Modelled mutations in a minibinder against the Veg protein

The starting design is a helical minibinder of 76 residues, and modelling finds no reliable way of seating it on its target, the Veg protein. All structures and binding effects described here are computed rather than measured, and may be mistaken.

Target sequence: MSTRLTLNSIRKSIEDHVGEKVKLRANGGRKKILENEGILESVHPSIFVVRLQKDTQRKVTYSYSDVLTKTVQLDFVG

Starting binder sequence: DPNMSLKQAKRWIVRNYPRLRPAIRQHDYRRIRRIARRIIRVGRKHPHLDNLAQLLVEMAQEVIKDVDVIERSEAQ

In silico complex, binder last:
């Protein structure tokens, strides 16, 4: 399976959730889980943007490769 | 760099592409463009890159396009 096809599949699964609340889980090493919550603000061909709940003036951006490698995990919860 | 061999170019691209991640995460548009443009320049000078290095060059091109869209939307 090509990496390009997998990245495209990840993007398509995320783009249906624009505007929705998302929980971000990043593996901080040594079994630490770093969690943030926000709104999936925009989706682009290679990257997506989340506006953070705890500091609404801040955005974080991730690539779909970050999702592929599980550097960040998304959970779309209402 | 015109003196960079094909093997050196591949290694350089693979080593430097991950530097985009923190710049992307921080919305550092100038740094994103600087890193991505250098990756693209090396790729243009070495048209026989292997599949991985070629994919990374293409992804850098897509990132610049996305940054342009995001930056424009934030200016409104």
């Amino acid at each position: 399976m090509s990496t390009r096809l997998t990245l495209n599949s990840i993007r398509k699964s995320i783009e249906d959730h624009v505007g929705e609340k998302v929980k971000l889980r990043a593996n901080g090493g040594r079994k630490k889980i770093l969690e943030n919550e926000g709104i999936l603000e925009s989706v682009h061909p290679s990257i997506f943007v989340v506006r953070l709940q705890k500091d609404t003036q801040r955005k974080v951006t991730y690539s779909y490769s970050d999702v592929l490698t599980k550097t960040v995990q998304l959970d779309f919860v209402g | 760099d015109p003196n960079m061999s094909l093997k050196q170019a591949k290694r350089w691209i693979v080593r430097n592409y991950p530097r985009l991640r923190p710049a992307i995460r921080q919305h550092d548009y100038r740094r994103i463009r600087r890193i991505a443009r250098r990756i693209i320049r090396v790729g243009r000078k070495h048209p026989h890159l292997d599949n991985l290095a070629q994919l990374l060059v293409e992804m850098a091109q897509e990132v610049i396009k996305d940054v342009d869209v995001i930056e424009r939307s934030e200016a409104q």

Each variant is compared with the parent sequence, meaning the best design up to that point. Mutations always refer to the binder.

K45R exchanges one positive side chain for another in helix 2, where no contacts can be assigned while the binder's placement is uncertain. The predicted outcome is a complex of about the same stability. R45 forms no lasting contact with the target, which probably explains the indifference, and the parent is kept.

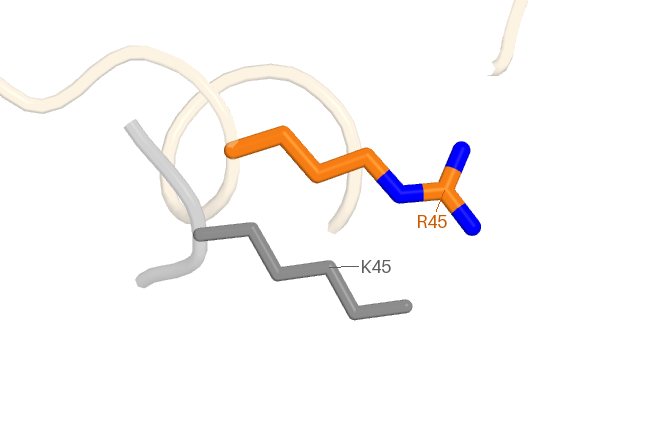
K45R, with no target residue near enough to draw; close-ups show the old side chain in gray, the new in orange and target residues in blue. Here and below, any dashes link polar atoms that lie close in one sampled model; a bond that most other predictions lack is treated as absent in the text.

V69E puts a charge in place of a small hydrophobic residue in helix 3, again with no known partner. Against the target, this form is predicted to perform worse than the parent. Its placement remains unresolved, so contacts cannot explain the decline.

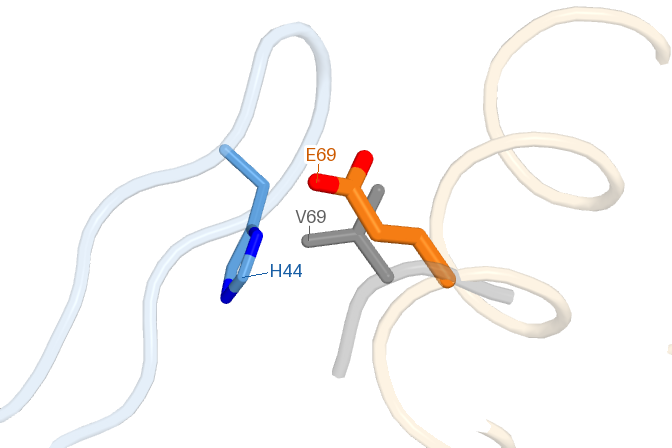
V69E with target H44.

E74K reverses a charge near the end of helix 3, where the glutamate likewise has no assignable contact. The mutation is predicted to weaken binding. No dependable arrangement emerges to show why, and the starting design remains the parent.

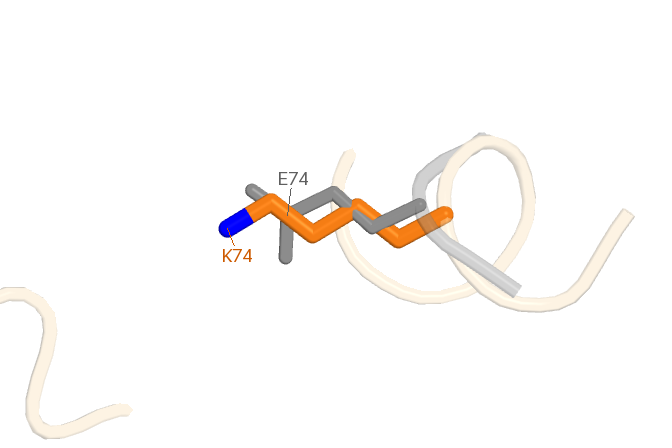
E74K, with the old binder laid onto the new pose and no target residue near enough to draw.

R21K, in helix 1, replaces an arginine of unknown contacts with lysine. Predicted binding goes up, and the variant becomes the parent. The binder now takes a defined position, with K21 grazing target S65, D66 and T69. A positive side chain suits this polar, acidic patch, but such light contact does not explain the advantage over arginine.

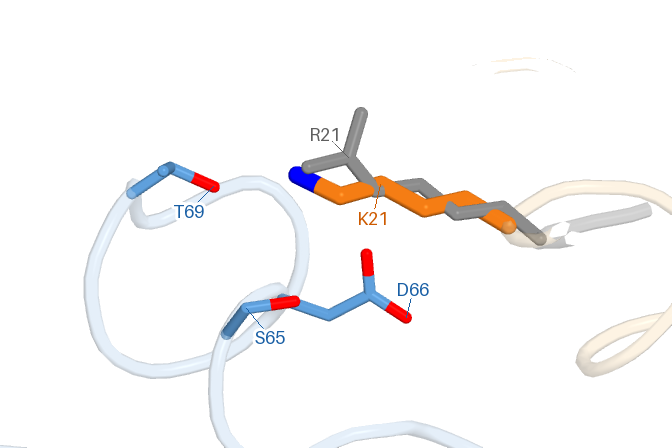
R21K with target S65, D66 and T69.

K21Y+I70T alters that lysine together with I70 in helix 3, which rests against target H44, I47 and V49. The pair may render the binder far less potent than the parent, according to the model, and the defined placement is lost. Tyrosine removes the charge beside target D66, while threonine offers less hydrophobic surface to target I47 and V49. Either could be responsible.

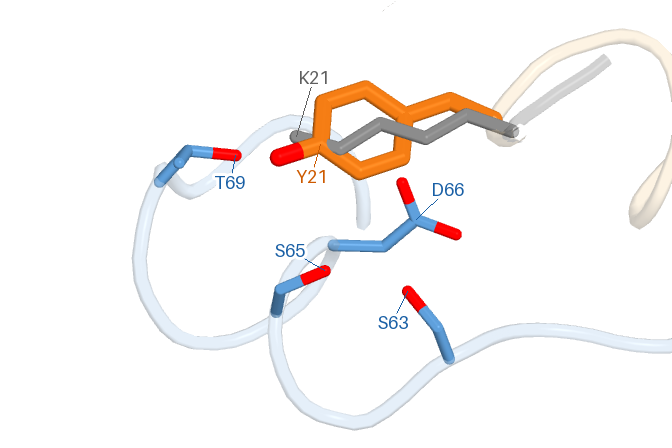
K21Y with target S63, S65, D66 and T69.

R25Q+V69A changes a residue on each of the same two helices. Binder R25 forms a salt bridge with target D66, lies against Y62 and shares a backbone hydrogen bond with T61, while binder V69 only brushes target H44. Our calculations indicate that the pair strongly disfavors complex formation, leaving no reliable pose. Neutral glutamine cannot keep the salt bridge, which is a plausible cause, although V69A may contribute.

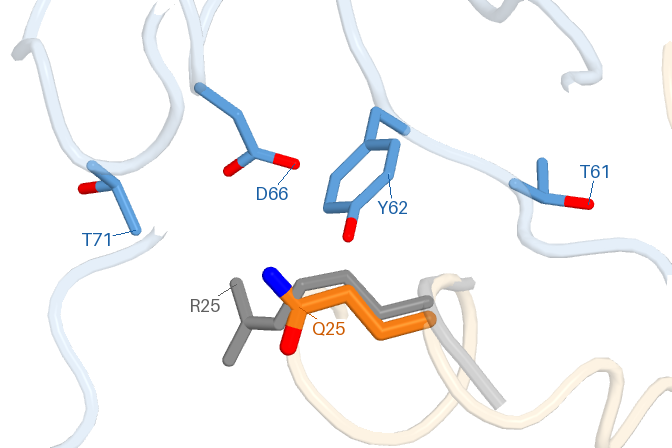
R25Q with target T61, Y62, D66 and T71.

Y17F removes the hydroxyl from a helix 1 tyrosine that has no persistent target contact. The computed outcome is a greatly destabilized complex, with the binder's position uncertain. No lost contact of the tyrosine accounts for this, and the R21K design remains the parent.

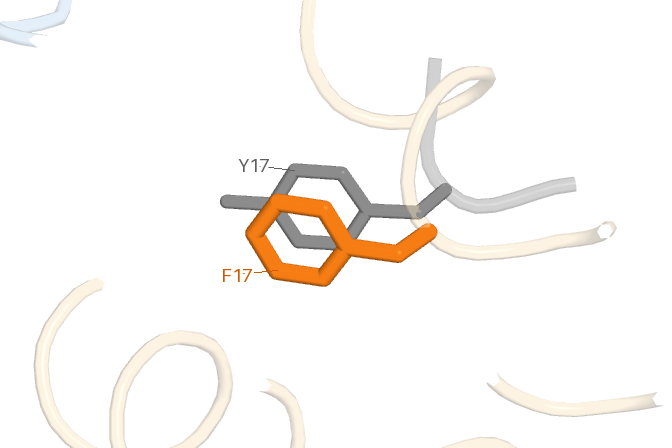
Y17F, with no target residue near enough to draw.

P18T+K21R+L52F restores arginine where lysine lightly meets target S65, D66 and T69, and replaces P18 in helix 1 and L52 in helix 3, neither of which steadily touches the target. This form is predicted to perform far better than the parent, and all three mutations are carried forward. R21 makes a salt bridge with target D66 and a hydrogen bond to T69. Binder R25 gains packing against target D66 and T71 but gives up its backbone bond to T61. T18 and F52 make no steady contact, yet the starting design also had R21, so one or both probably help indirectly, perhaps by adjusting the helices.

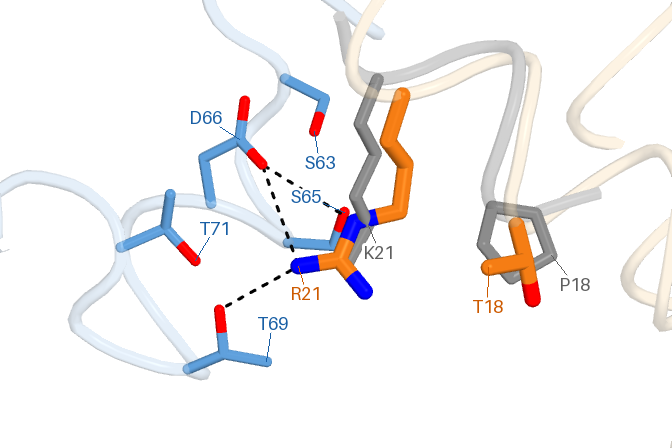
K21R and P18T with target S63, S65, D66, T69 and T71.

R21Q+E62D+D66F changes three charged residues. Binder R21 bonds to target D66 and T69, and binder E62, in helix 3, forms a salt bridge with target R4. The binder's own D66, a helical turn further on, lies against target H44, P45 and I47 and hydrogen bonds to S46, including its backbone. The combination is predicted to weaken binding. Q21 hydrogen bonds to target S65 and D66, the shorter D62 turns to P45 and S46, and F66 retains only packing on H44. Binder F52 and M59 pick up contacts, but I24 and I70 lose some, and E74 loses its salt bridge to target K59. The new contacts apparently fail to repay the lost charge pairs and the bonds of binder D66.

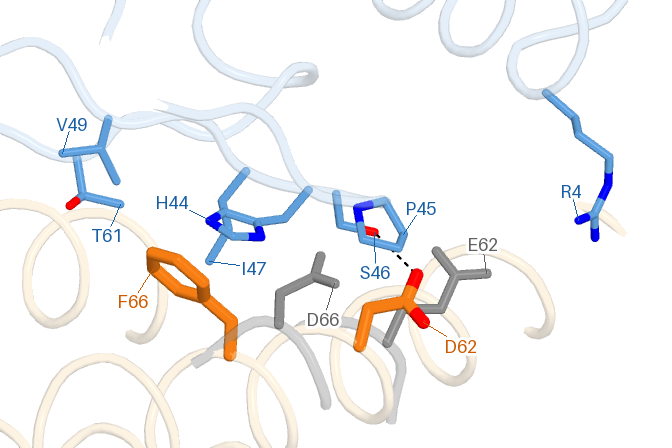
D66F and E62D with target R4, H44, P45, S46, I47, V49 and T61.

V63D+D66F+E74W lies entirely in helix 3. Binder V63 just reaches target S46, binder D66 is bonded into the target's H44 to I47 segment, and E74 pairs with target K59. Predicted binding falls steeply, and no pose can be trusted. The aromatic residues cannot reproduce the bonds of the acids they replace, and a new charge beside target S46 may add to the cost.

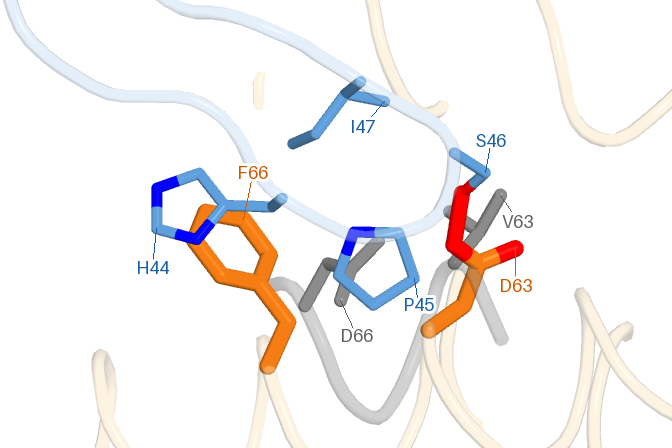
D66F and V63D with target H44, P45, S46 and I47.

V63S+E74A revisits the light contact with target S46 and the salt bridge with target K59, this time with small side chains. In the model, these mutations render the binder much less potent. S63 still only skims target S46, and A74 has no stable partner. In helix 1, R21 loses its bond to target T69, and R25 its packing on target D66 and T71. Removing the salt bridge may loosen the whole interface, though the two mutations are not tested apart.

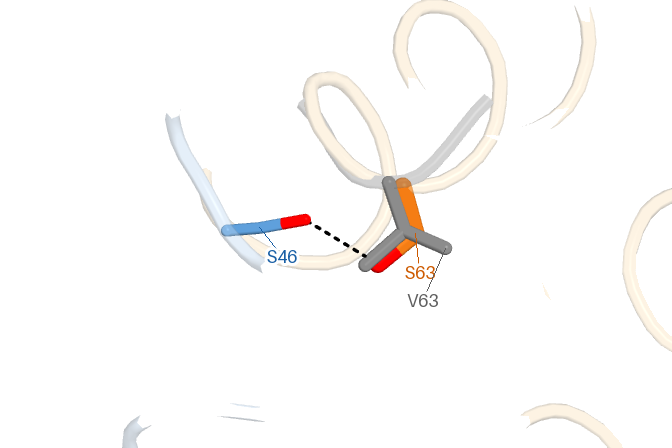
V63S with target S46.

P22A+V63G replaces a helix 1 proline that has no steady target contact and removes the valine side chain next to target S46. Our calculations indicate that the pair favors complex formation, and it joins the parent sequence. A22 still has no steady partner, but the backbone of G63 hydrogen bonds to target S46. Binder D66 gains a bond to the backbone of target I47 while losing contact with P45, and E62 loses its salt bridge to target R4. Glycine usually costs helix stability, but here it may let helix 3 approach the target loop more closely. Alanine, which suits a helix better than proline, could also contribute.

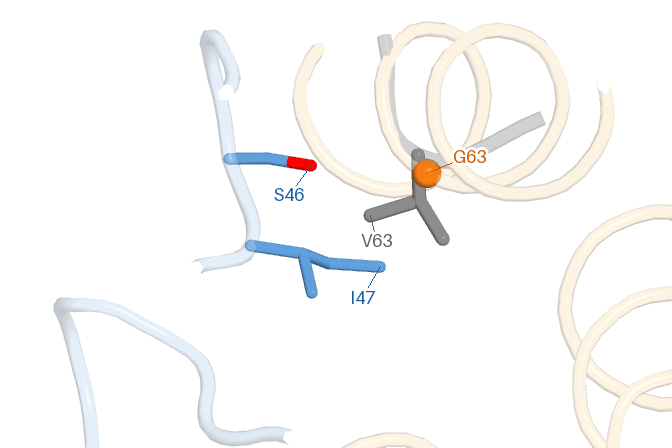
V63G with target S46 and I47.

Y17F+R21K repeats two earlier mutations in the new background. Binder Y17 now grazes target S65, and R21 forms a salt bridge with target D66 and hydrogen bonds to T69 and T71. The predicted outcome is a more stable complex, and both mutations are retained. F17 lightly touches target S63 and S65, while K21 lies against S63, S65 and D66 and hydrogen bonds to S65. Binder M59 gains a backbone bond to target S46. Since Y17F was strongly unfavorable earlier, and both lysine and arginine at position 21 have appeared in improved variants, these choices seem to depend on the surrounding sequence.

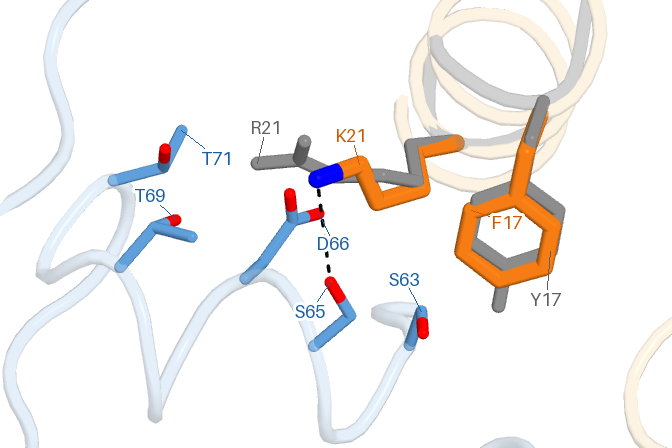
R21K and Y17F with target S63, S65, D66, T69 and T71.

Q8E+F17M+E74H changes Q8 in helix 1, which has no regular target contact, F17 at the edge of target S63 and S65, and E74, the partner of target K59. Against the target, this form is predicted to perform far worse than the parent, with no settled placement. Histidine lacks the negative charge that complements the lysine, a possible cause in keeping with the other replacements of E74, but the helix 1 mutations may share the blame.

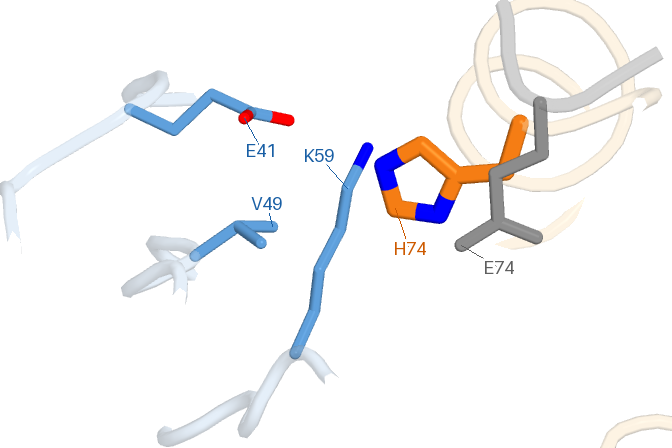
E74H with target E41, V49 and K59.

E58Y+D66W replaces two acids in helix 3. Binder E58 forms a salt bridge with target R4, while binder D66 packs against target H44 and I47 and hydrogen bonds to S46 and the backbone of S46 and I47. The mutations are predicted to weaken binding greatly, and the pose becomes uncertain. Tyrosine cannot form the salt bridge, and tryptophan is probably too bulky for a site where a small carboxylate accepts hydrogen bonds.

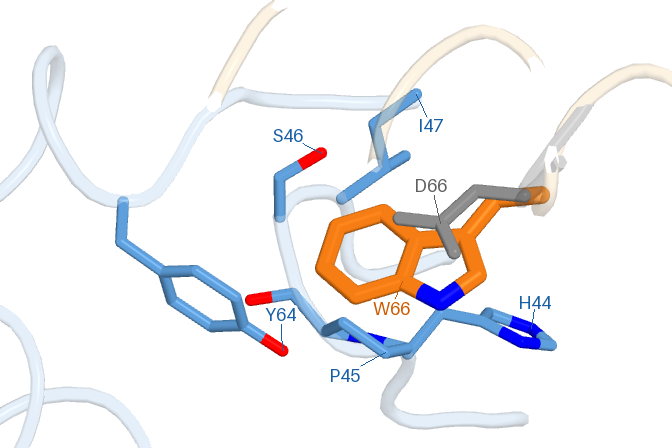
D66W with target H44, P45, S46, I47 and Y64, the variant laid onto the earlier design's pose.

F52I swaps an aromatic ring, which in the current parent rests on target T3, for a smaller branched side chain. Predicted binding drops sharply. I52 still touches target T3, but binder K21 loses packing on target S65 and D66, and M59 loses its backbone bond to target S46. These distant effects of a single mutation suggest that phenylalanine helps hold the binder's helices in position.

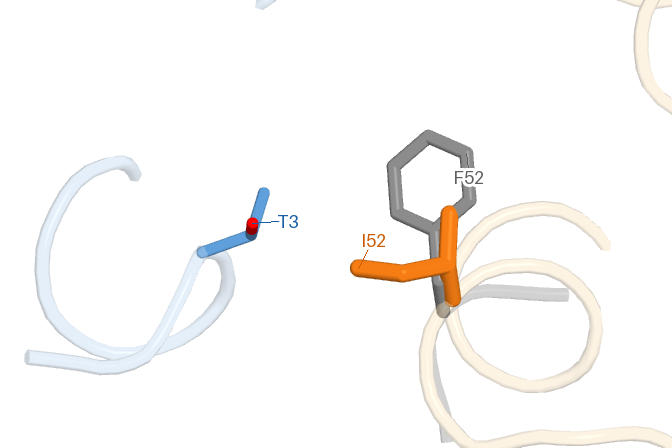
F52I with target T3.

E62R+D66E reverses the charge of binder E62, which lies against target P45, and lengthens binder D66, which is bonded to target S46 and I47. The model suggests a far less potent binder with no dependable pose. Glutamate keeps the charge but may overshoot the hydrogen bonding position, while arginine could be repelled by target R4. Their separate effects are unknown.

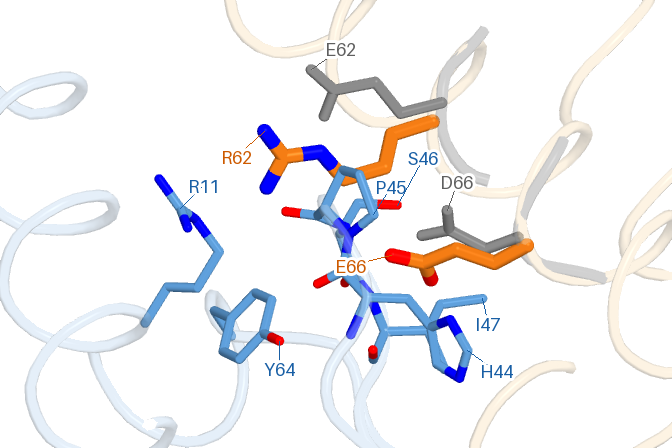
D66E and E62R with target R11, H44, P45, S46, I47 and Y64, the variant laid onto the earlier design's pose.

The best design overall is the parent established by Y17F+R21K. It differs from the start by Y17F+P18T+R21K+P22A+L52F+V63G, is predicted to bind far better, and has a confidently modelled interface.

Final binder sequence: DPNMSLKQAKRWIVRNFTRLKAAIRQHDYRRIRRIARRIIRVGRKHPHLDNFAQLLVEMAQEGIKDVDVIERSEAQ

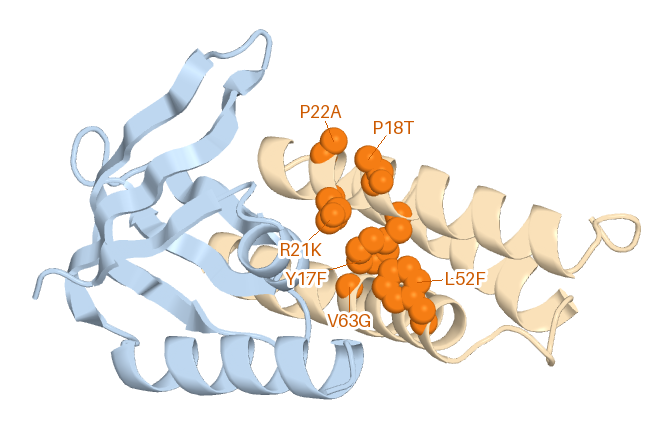
The whole final complex, with the target in pale blue, the binder in pale orange and side chains that differ from the start as orange spheres.

The predictions favor a binder that engages this target with helices 1 and 3. In helix 1, they favor positive side chains at positions 21 and 25, near target S65 and D66, with R25 supplying the salt bridge. Hydrophobic I24 covers target I47, T61 and Y62, and H27 in the adjoining loop hydrogen bonds to target T61.

In helix 3, the favored arrangement has a short acid at position 66, bonded to target S46 and I47, with glycine at 63 and the backbone of M59 also bonding to S46 and E62 resting on target P45. Hydrophobic residues flank this center: F52, L55 and M59 meet the target helix bearing T3, R4 and L7, and I70 meets target H44 and V49. Binder E58 and E74 pair with target R4 and K59, respectively.

The predictions argue against larger side chains at binder position 66, removal of the charges at 21, 25, 58 or 74, a polar residue at 70, and isoleucine at 52. Most of these cautions rest on combined mutations, so they are less certain for any one position. Even a change as small as Y17F needs to be judged in the sequence that will carry it.